# An antibody Fv against CutA: reading the interface

## The starting design

The starting design is an antibody Fv, with a heavy chain (HC) and a light chain (LC), set against the divalent-cation tolerance protein CutA from Bacillota. All structures here are computed, and the effects on binding are estimates that no experiment has tested.

Target: MKYCMIEVAFGIKKEANKAVDELLNKRLVASCQILESNSIWNWKQKREQSKEYIVLMKTQFYLQNKIYNVIKNIHSYECFEFAVFELSSCNEDYLNWIESETNK

Starting Fv: VH: QVQLQQSAAELARPGASVKMSCKASGYTFTDYAIHWIKQRPGQGLEWIGYIWPDNDESEYNQKFRDKTTLTADKSSSTAYMQLSSLTSEDSAVYYCARSELIREPFEYWGQGTLVTVSA VL: QAVVTQESALTTSPGETVTLTCRSSTGAVTDRRFANWVQEKPDHLFTGLIGGTSNRFPGVPARFSGSLIGDKAALTITGAQTEDEAIYFCALLYRKRLVFGGGTKLTVL

Predicted complex (target, then binder):
Amino acid sequence: MKYCMIEVAFGIKKEANKAVDELLNKRLVASCQILESNSIWNWKQKREQSKEYIVLMKTQFYLQNKIYNVIKNIHSYECFEFAVFELSSCNEDYLNWIESETNK
Amino acid sequence: QVQLQQSAAELARPGASVKMSCKASGYTFTDYAIHWIKQRPGQGLEWIGYIWPDNDESEYNQKFRDKTTLTADKSSSTAYMQLSSLTSEDSAVYYCARSELIREPFEYWGQGTLVTVSA
Amino acid sequence: QAVVTQESALTTSPGETVTLTCRSSTGAVTDRRFANWVQEKPDHLFTGLIGGTSNRFPGVPARFSGSLIGDKAALTITGAQTEDEAIYFCALLYRKRLVFGGGTKLTVL
Repeated sequence: MKYCMIEVAFGIKKEANKAVDELLNKRLVASCQILESNSIWNWKQKREQSKEYIVLMKTQFYLQNKIYNVIKNIHSYECFEFAVFELSSCNEDYLNWIESETNK
Repeated sequence: QVQLQQSAAELARPGASVKMSCKASGYTFTDYAIHWIKQRPGQGLEWIGYIWPDNDESEYNQKFRDKTTLTADKSSSTAYMQLSSLTSEDSAVYYCARSELIREPFEYWGQGTLVTVSA
Repeated sequence: QAVVTQESALTTSPGETVTLTCRSSTGAVTDRRFANWVQEKPDHLFTGLIGGTSNRFPGVPARFSGSLIGDKAALTITGAQTEDEAIYFCALLYRKRLVFGGGTKLTVL
């Protein structure tokens, strides 16, 4: 059984909140953390900056495609950040909790 | 019964500031973004920006970033746009419009506020 | 600095099908540009028609439909009516920012 953290960046807080609510209600994630960020990048040789909302999700690895589809239906970016980080280790109590909250 | 009632026309001198309002009714004000749009006589539309009233989250067209300030008052269900350092280029009709999702904006529009800048 | 381009004017007749298009300077218009269509009738009466490429807003007549055709977003009026004479604007979404096209004046003769 593999477990992961999934990271998604949203440009709009209401979209981040809607995604978290839907994913929890569908039992696709065990928990979410929403962090505010100052995202910084280059575009056409200009330094761009934007406030974004980083959602960190804890879930089972096999759920990632279902989670992606839920987020895609809510997210307003053409291309949005969706990164899956497999957990190489985690305390067993927490892994058991992830499985119990996401097992249908 | 969604309504966006905008404030009366403004007549201003160059260099002044004006602040117009968009009063929302018939829905939960904090659930929707308010967009602002400019239309000069005989010309098309320019998107100015939006504001989310629940947390004042906003985004601007870069052209208008130094010209405009978007605010909202939750207690009166009213969004505001302030134009600063007015020039003749700011003479236009300004609209507010509501969106639940930025990907599906502009369902309902206000009637517009005419701003005239003359020396 | 995206530029959104529409036909400046089109003419149709009652009962005909007419298609208006919306092009992006940045490349093909995909469903991730979330094309939006707005109708302007005389006296600055603006009404939203289509959002998210193809989603009709409540109360919009079924003769209005949105789609992607080739590299462009499209608004199709199936069975145009005389009251459809108006200016039609599209808007495309680029991350958190919207860009309007120049508008298409539709004449129904």

Numbering runs sequentially along each chain, not by an antibody scheme. Binder residues carry HC or LC; all others belong to the target.

The heavy chain sits where a target loop enters a helix. HC W52 lies against I12 and K14, HC I102 also touches I12, and HC E57 hydrogen-bonds to Y53 and the K13 backbone. Nearby, HC R103 reaches the N73 backbone.

The light chain presents mostly basic side chains. LC R32 hydrogen-bonds to the backbone of K72, H75 and Y77, LC R33 forms a salt bridge with E78, and LC F34 rests on S76. LC R95 pairs with E52 beside W41 and Y77, while LC K96 bonds to S50 and the backbone of G11 and K51.

## The light-chain arginines and CDR-H2

HC D31S + LC R32V comes out far behind the starting design in the prediction. The variant cannot be placed reliably, so its new contacts are unknown. HC D31 only grazes K14, whereas valine removes the side chain that bonds to the K72, H75 and Y77 backbone. That is the likelier cause, though the swaps are not separated.

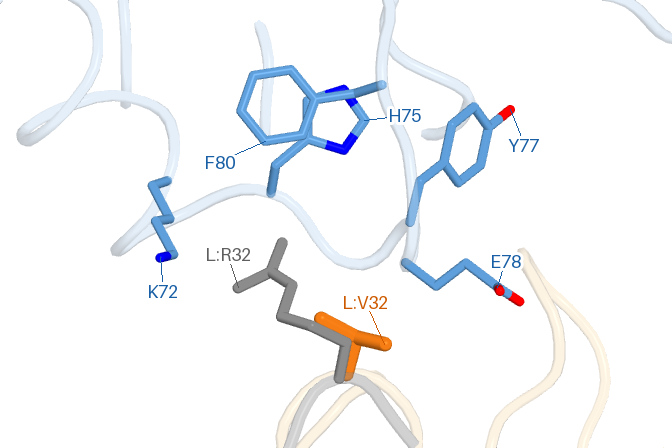
LC R32V near target K72, H75, Y77 and E78, with the old side chain gray, the new one orange and target residues blue. Only one of the repeated predictions is pictured each time, with dashes for its possible hydrogen bonds; a bond that most other predictions lack is treated as absent in the text.

HC W52F is predicted to be tolerated, with no real change. Phenylalanine lies against I12 and K14 as tryptophan does, suggesting that the smaller ring suffices. The starting design remains the running best.

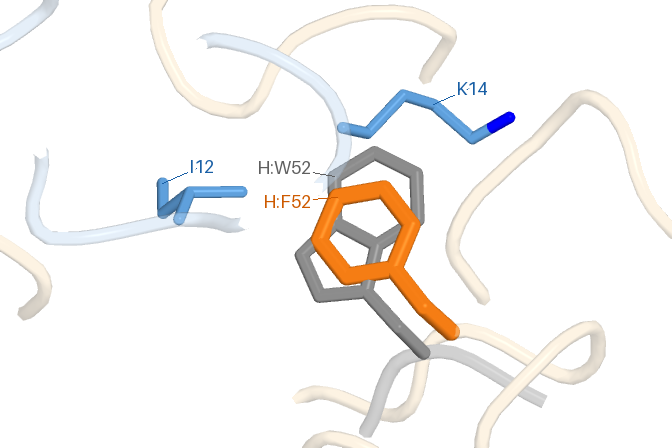
HC W52F beside target I12 and K14.

With LC R32L + LC R33S + LC L93F, the modelled interaction gets much weaker, and no dependable pose emerges. Leucine cannot donate the hydrogen bonds of LC R32, and serine cannot form a salt bridge with E78. LC L93 only brushes S76, but a bulkier ring there could also contribute.

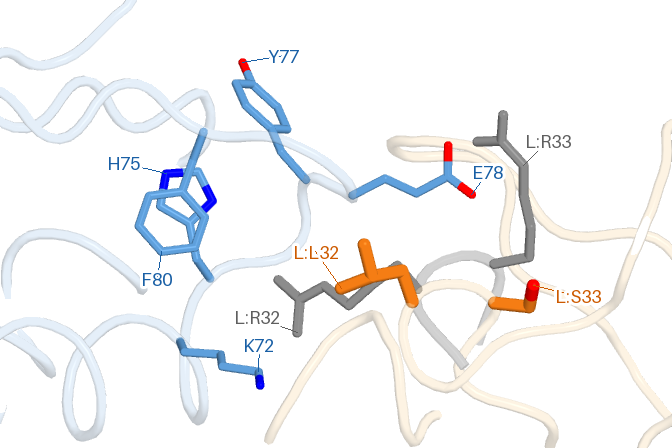
LC R32L and LC R33S with target K72, H75, Y77 and E78.

LC R32Y + LC R95K is predicted to be severely damaging, leaving the placement uncertain. Tyrosine cannot reproduce arginine's spread of hydrogen-bond donors. Lysine keeps a charge for E52 but lacks the flat guanidinium group that suits aromatic neighbours such as W41 and Y77. Either loss could matter.

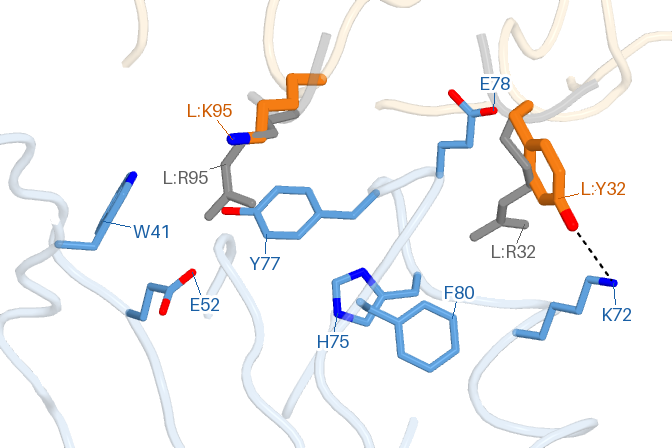
LC R32Y and LC R95K with target W41, E52, K72, H75 and Y77.

HC N55L + LC F34Y + LC R95Q also falls far behind in the prediction, without a trustworthy pose. Glutamine gives up the charge that pairs with E52. Blame cannot be assigned, however, because tyrosine adds a hydroxyl near S76 and leucine replaces a polar residue at the edge of K13 and Y53.

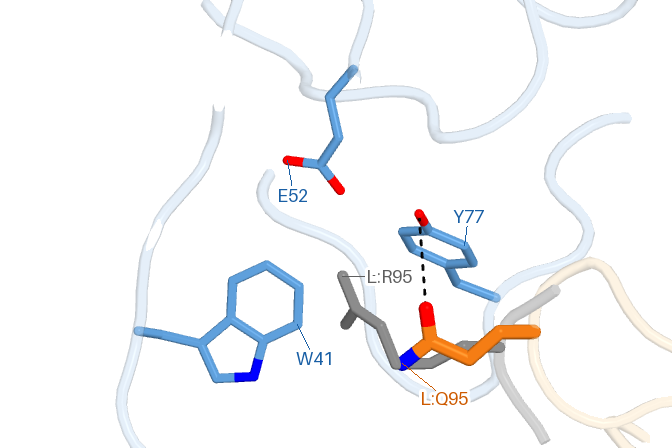
LC R95Q among target W41, E52 and Y77.

For HC W52S + HC E57I, the modelled interaction weakens sharply and the Fv finds no settled position. Serine leaves little to cover I12 and K14, and isoleucine cannot accept hydrogen bonds from Y53 or the K13 backbone. CDR-H2 thus probably loses both nonpolar and polar support.

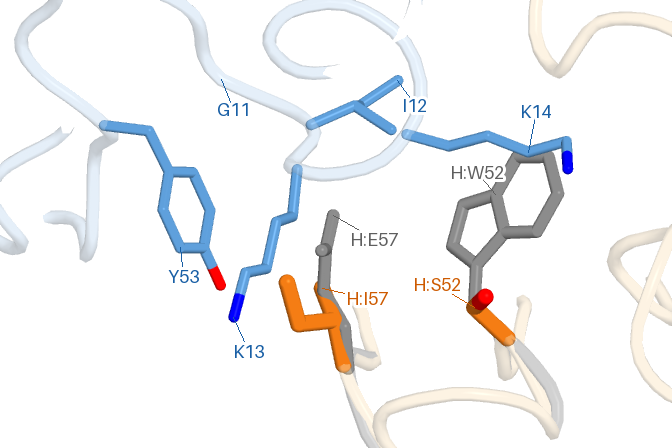
HC E57I and HC W52S near target I12, K13, K14 and Y53, with the variant laid onto the earlier design's pose.

## The surface around target I12 and K14

HC W52F + HC I102L comes out ahead in the prediction and becomes the running best. Both new side chains touch I12. HC F52 no longer lies against K14, but HC L101 now does, and HC R103 gains contact with S76. Since HC W52F alone makes little difference, the gain points to HC I102L, at least alongside phenylalanine. Moving the side-chain branch away from the backbone may let CDR-H3 settle more closely.

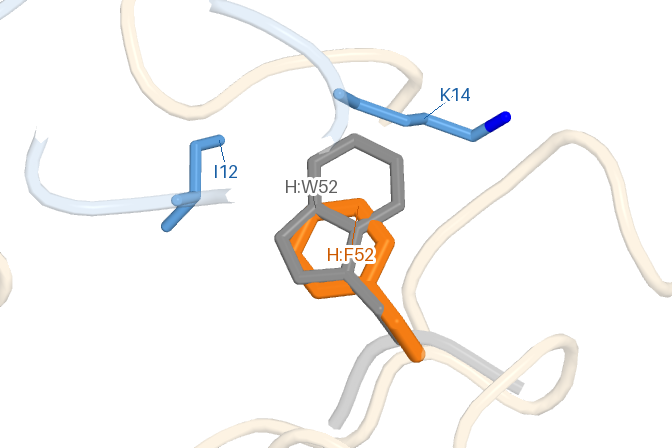
HC W52F with target I12 and K14.

HC F52K + HC N55D is predicted to be highly damaging, and its pose is unresolved. Lysine replaces the ring on I12 with a positive charge near K13 and K14, plausibly a poor match. Aspartate, at a position that only skims K13, does not rescue the pair.

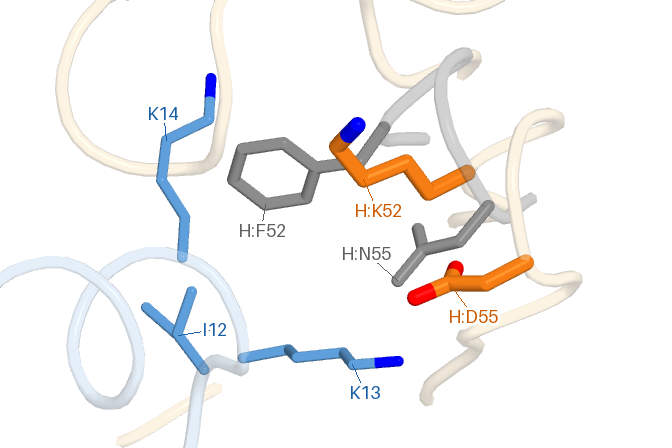
HC F52K and HC N55D near target I12, K13 and K14.

The prediction puts HC L102Y + LC R33Y + LC R95L far behind, with no reliable placement. The light-chain swaps remove the charges that pair with E78 and E52, while HC Y102 brings a larger ring to I12. Lost salt bridges, crowding or both could be responsible.

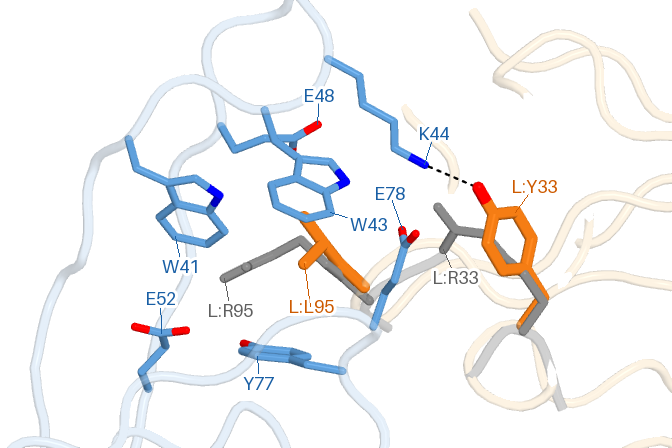
LC R95L and LC R33Y with target W41, E52, Y77 and E78.

With HC L101W, the modelled interaction gets stronger, and this variant becomes the running best. Leucine lies against K14 alone, whereas tryptophan extends along the helix to E15 and K18. Charged side chains have nonpolar stems, which a broad ring can cover. Elsewhere, HC Y50 meets I12, the HC E100 backbone bonds to K14, and HC R103 bonds to the H75 backbone, so better seating of the heavy chain may contribute.

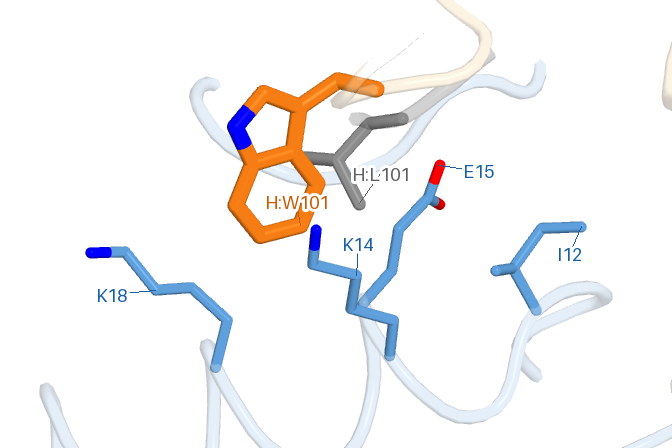
HC L101W beside target I12, K14, E15 and K18.

## The target's H75–E78 loop

LC R32M is predicted to be very damaging. Methionine keeps contact with E78 but loses the hydrogen bonds to the K72, H75 and Y77 backbone. This single swap shows that a long side chain is not enough. Arginine probably works by offering its donors and positive charge to carbonyls exposed at the end of a helix.

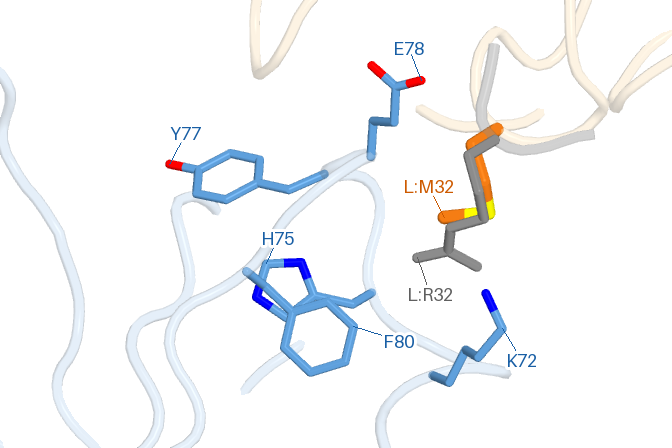
LC R32M with target K72, H75, Y77 and E78.

LC R95G comes out behind in the prediction. Arginine pairs with E52 and both touches and hydrogen-bonds to Y77, while glycine merely brushes S76 and Y77. Losing those interactions probably explains the decline, although glycine may also loosen CDR-L3.

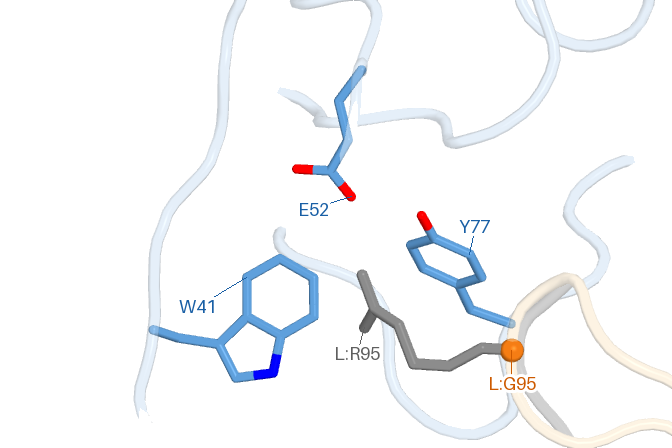
LC R95G near target W41, E52 and Y77.

The modelled interaction becomes far weaker with HC F52L + LC R32E, and no convincing pose remains. Glutamate puts negative charge beside backbone carbonyls and E78, where repulsion is expected. The separate effect of placing leucine against I12 is unknown.

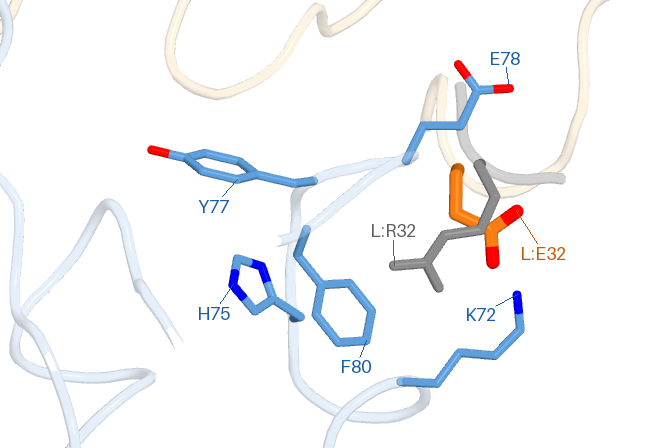
LC R32E with target K72, H75, Y77 and E78.

HC E57D + LC R32Y is predicted to be damaging. Aspartate preserves the bonds to Y53 and the K13 backbone, and also rests against Y53. Tyrosine touches E78 but loses arginine's backbone bonds, making it the likelier culprit. Contacts of HC Y50 with I12 and LC L93 with S76 also disappear.

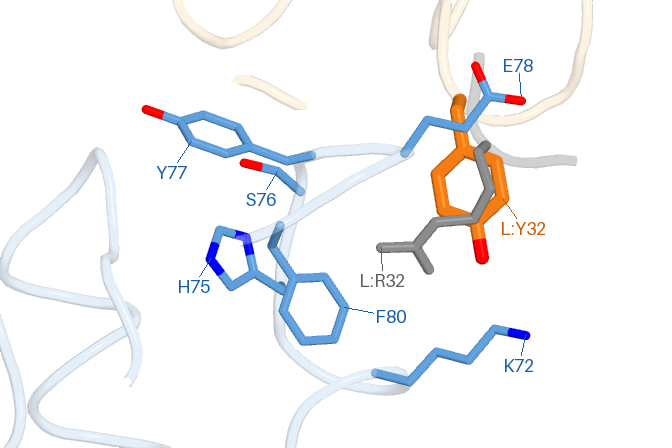
LC R32Y with target K72, H75, S76, Y77 and E78.

## CDR-H3 and the rim of the site

HC E100L weakens the modelled interaction. Leucine lies against K14, but the backbone hydrogen bond to that residue is gone. A side-chain swap does not remove backbone atoms, so the loop may have shifted. Losing a negative charge near lysine may also count.

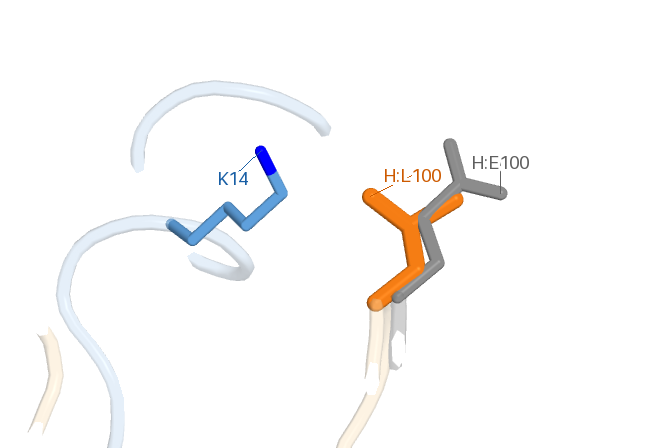
HC E100L beside target K14.

HC N55A + HC E107D + LC R33K is predicted to be advantageous, and the running best takes on all three swaps. Lysine keeps the salt bridge with E78 and also lies against it. HC A55 only grazes K13, as asparagine does, and neither acid at HC 107 holds a lasting target contact. These small differences do not clearly explain the gain, and no single swap can take the credit.

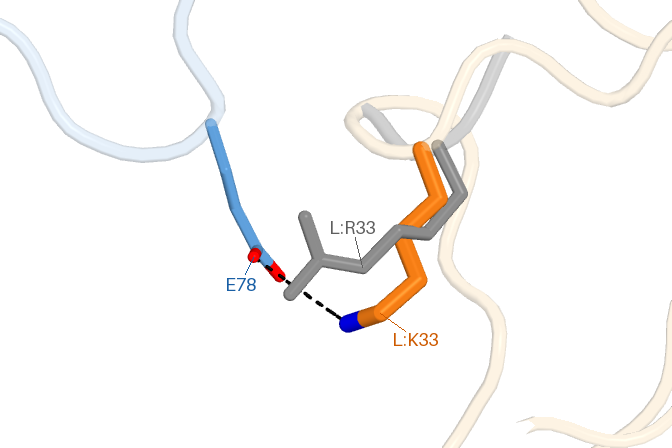
LC R33K beside target E78.

In the prediction, HC W101K comes out behind. The ring covering K14, E15 and K18 gives way to a positive charge close to K18. Lost surface contact and repulsion probably outweigh a new hydrogen bond from LC T30 to E78.

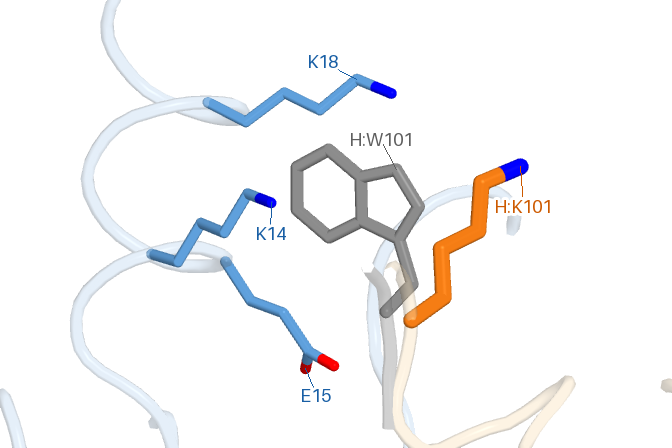
HC W101K with target K14, E15 and K18.

HC W101L, which restores the original residue, is predicted to be damaging. Leucine hardly reaches E15 and K18. The HC E100 backbone bond to K14 goes, as do HC R103's contacts with I74 and S76, although HC A55 moves against K13. Nonpolar character alone seems insufficient without tryptophan's breadth.

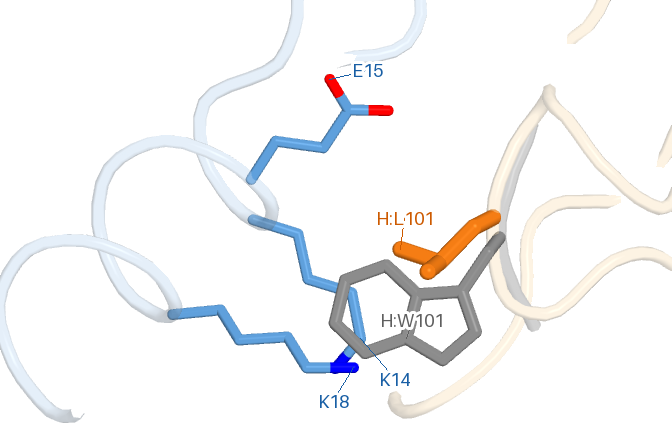
HC W101L with target K14, E15 and K18.

## The whole interface

The overall best design carries HC W52F + HC N55A + HC L101W + HC I102L + HC E107D + LC R33K. It comes out far ahead of the start in the prediction, and its modelled interface is moderately confident.

Final Fv: VH: QVQLQQSAAELARPGASVKMSCKASGYTFTDYAIHWIKQRPGQGLEWIGYIFPDADESEYNQKFRDKTTLTADKSSSTAYMQLSSLTSEDSAVYYCARSEWLREPFDYWGQGTLVTVSA VL: QAVVTQESALTTSPGETVTLTCRSSTGAVTDRKFANWVQEKPDHLFTGLIGGTSNRFPGVPARFSGSLIGDKAALTITGAQTEDEAIYFCALLYRKRLVFGGGTKLTVL

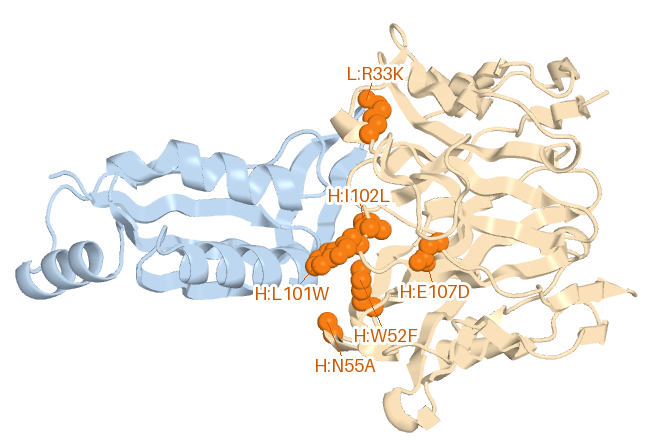
The final complex, with the target pale blue, the binder pale orange and side chains that differ from the start as orange spheres.

On the light chain, the predictions favor positive side chains. The clearest case is arginine at LC 32, bonding to the K72, H75 and Y77 backbone. Arginine at LC 95 suits E52 and Y77, while either arginine or lysine at LC 33 pairs with E78. LC K96 and HC R103 supply further backbone bonds, though neither is varied.

On the heavy chain, they favor tryptophan at HC 101 across K14, E15 and K18, with leucine at HC 102 and an aromatic ring at HC 52 covering I12. Glutamate is preferred to leucine at HC 100, and an acid at HC 57 maintains the bonds to K13 and Y53.

The predictions argue against replacing LC R32, stripping the charges that face E52 and E78, shrinking HC W101, or pointing a positive side chain at K18.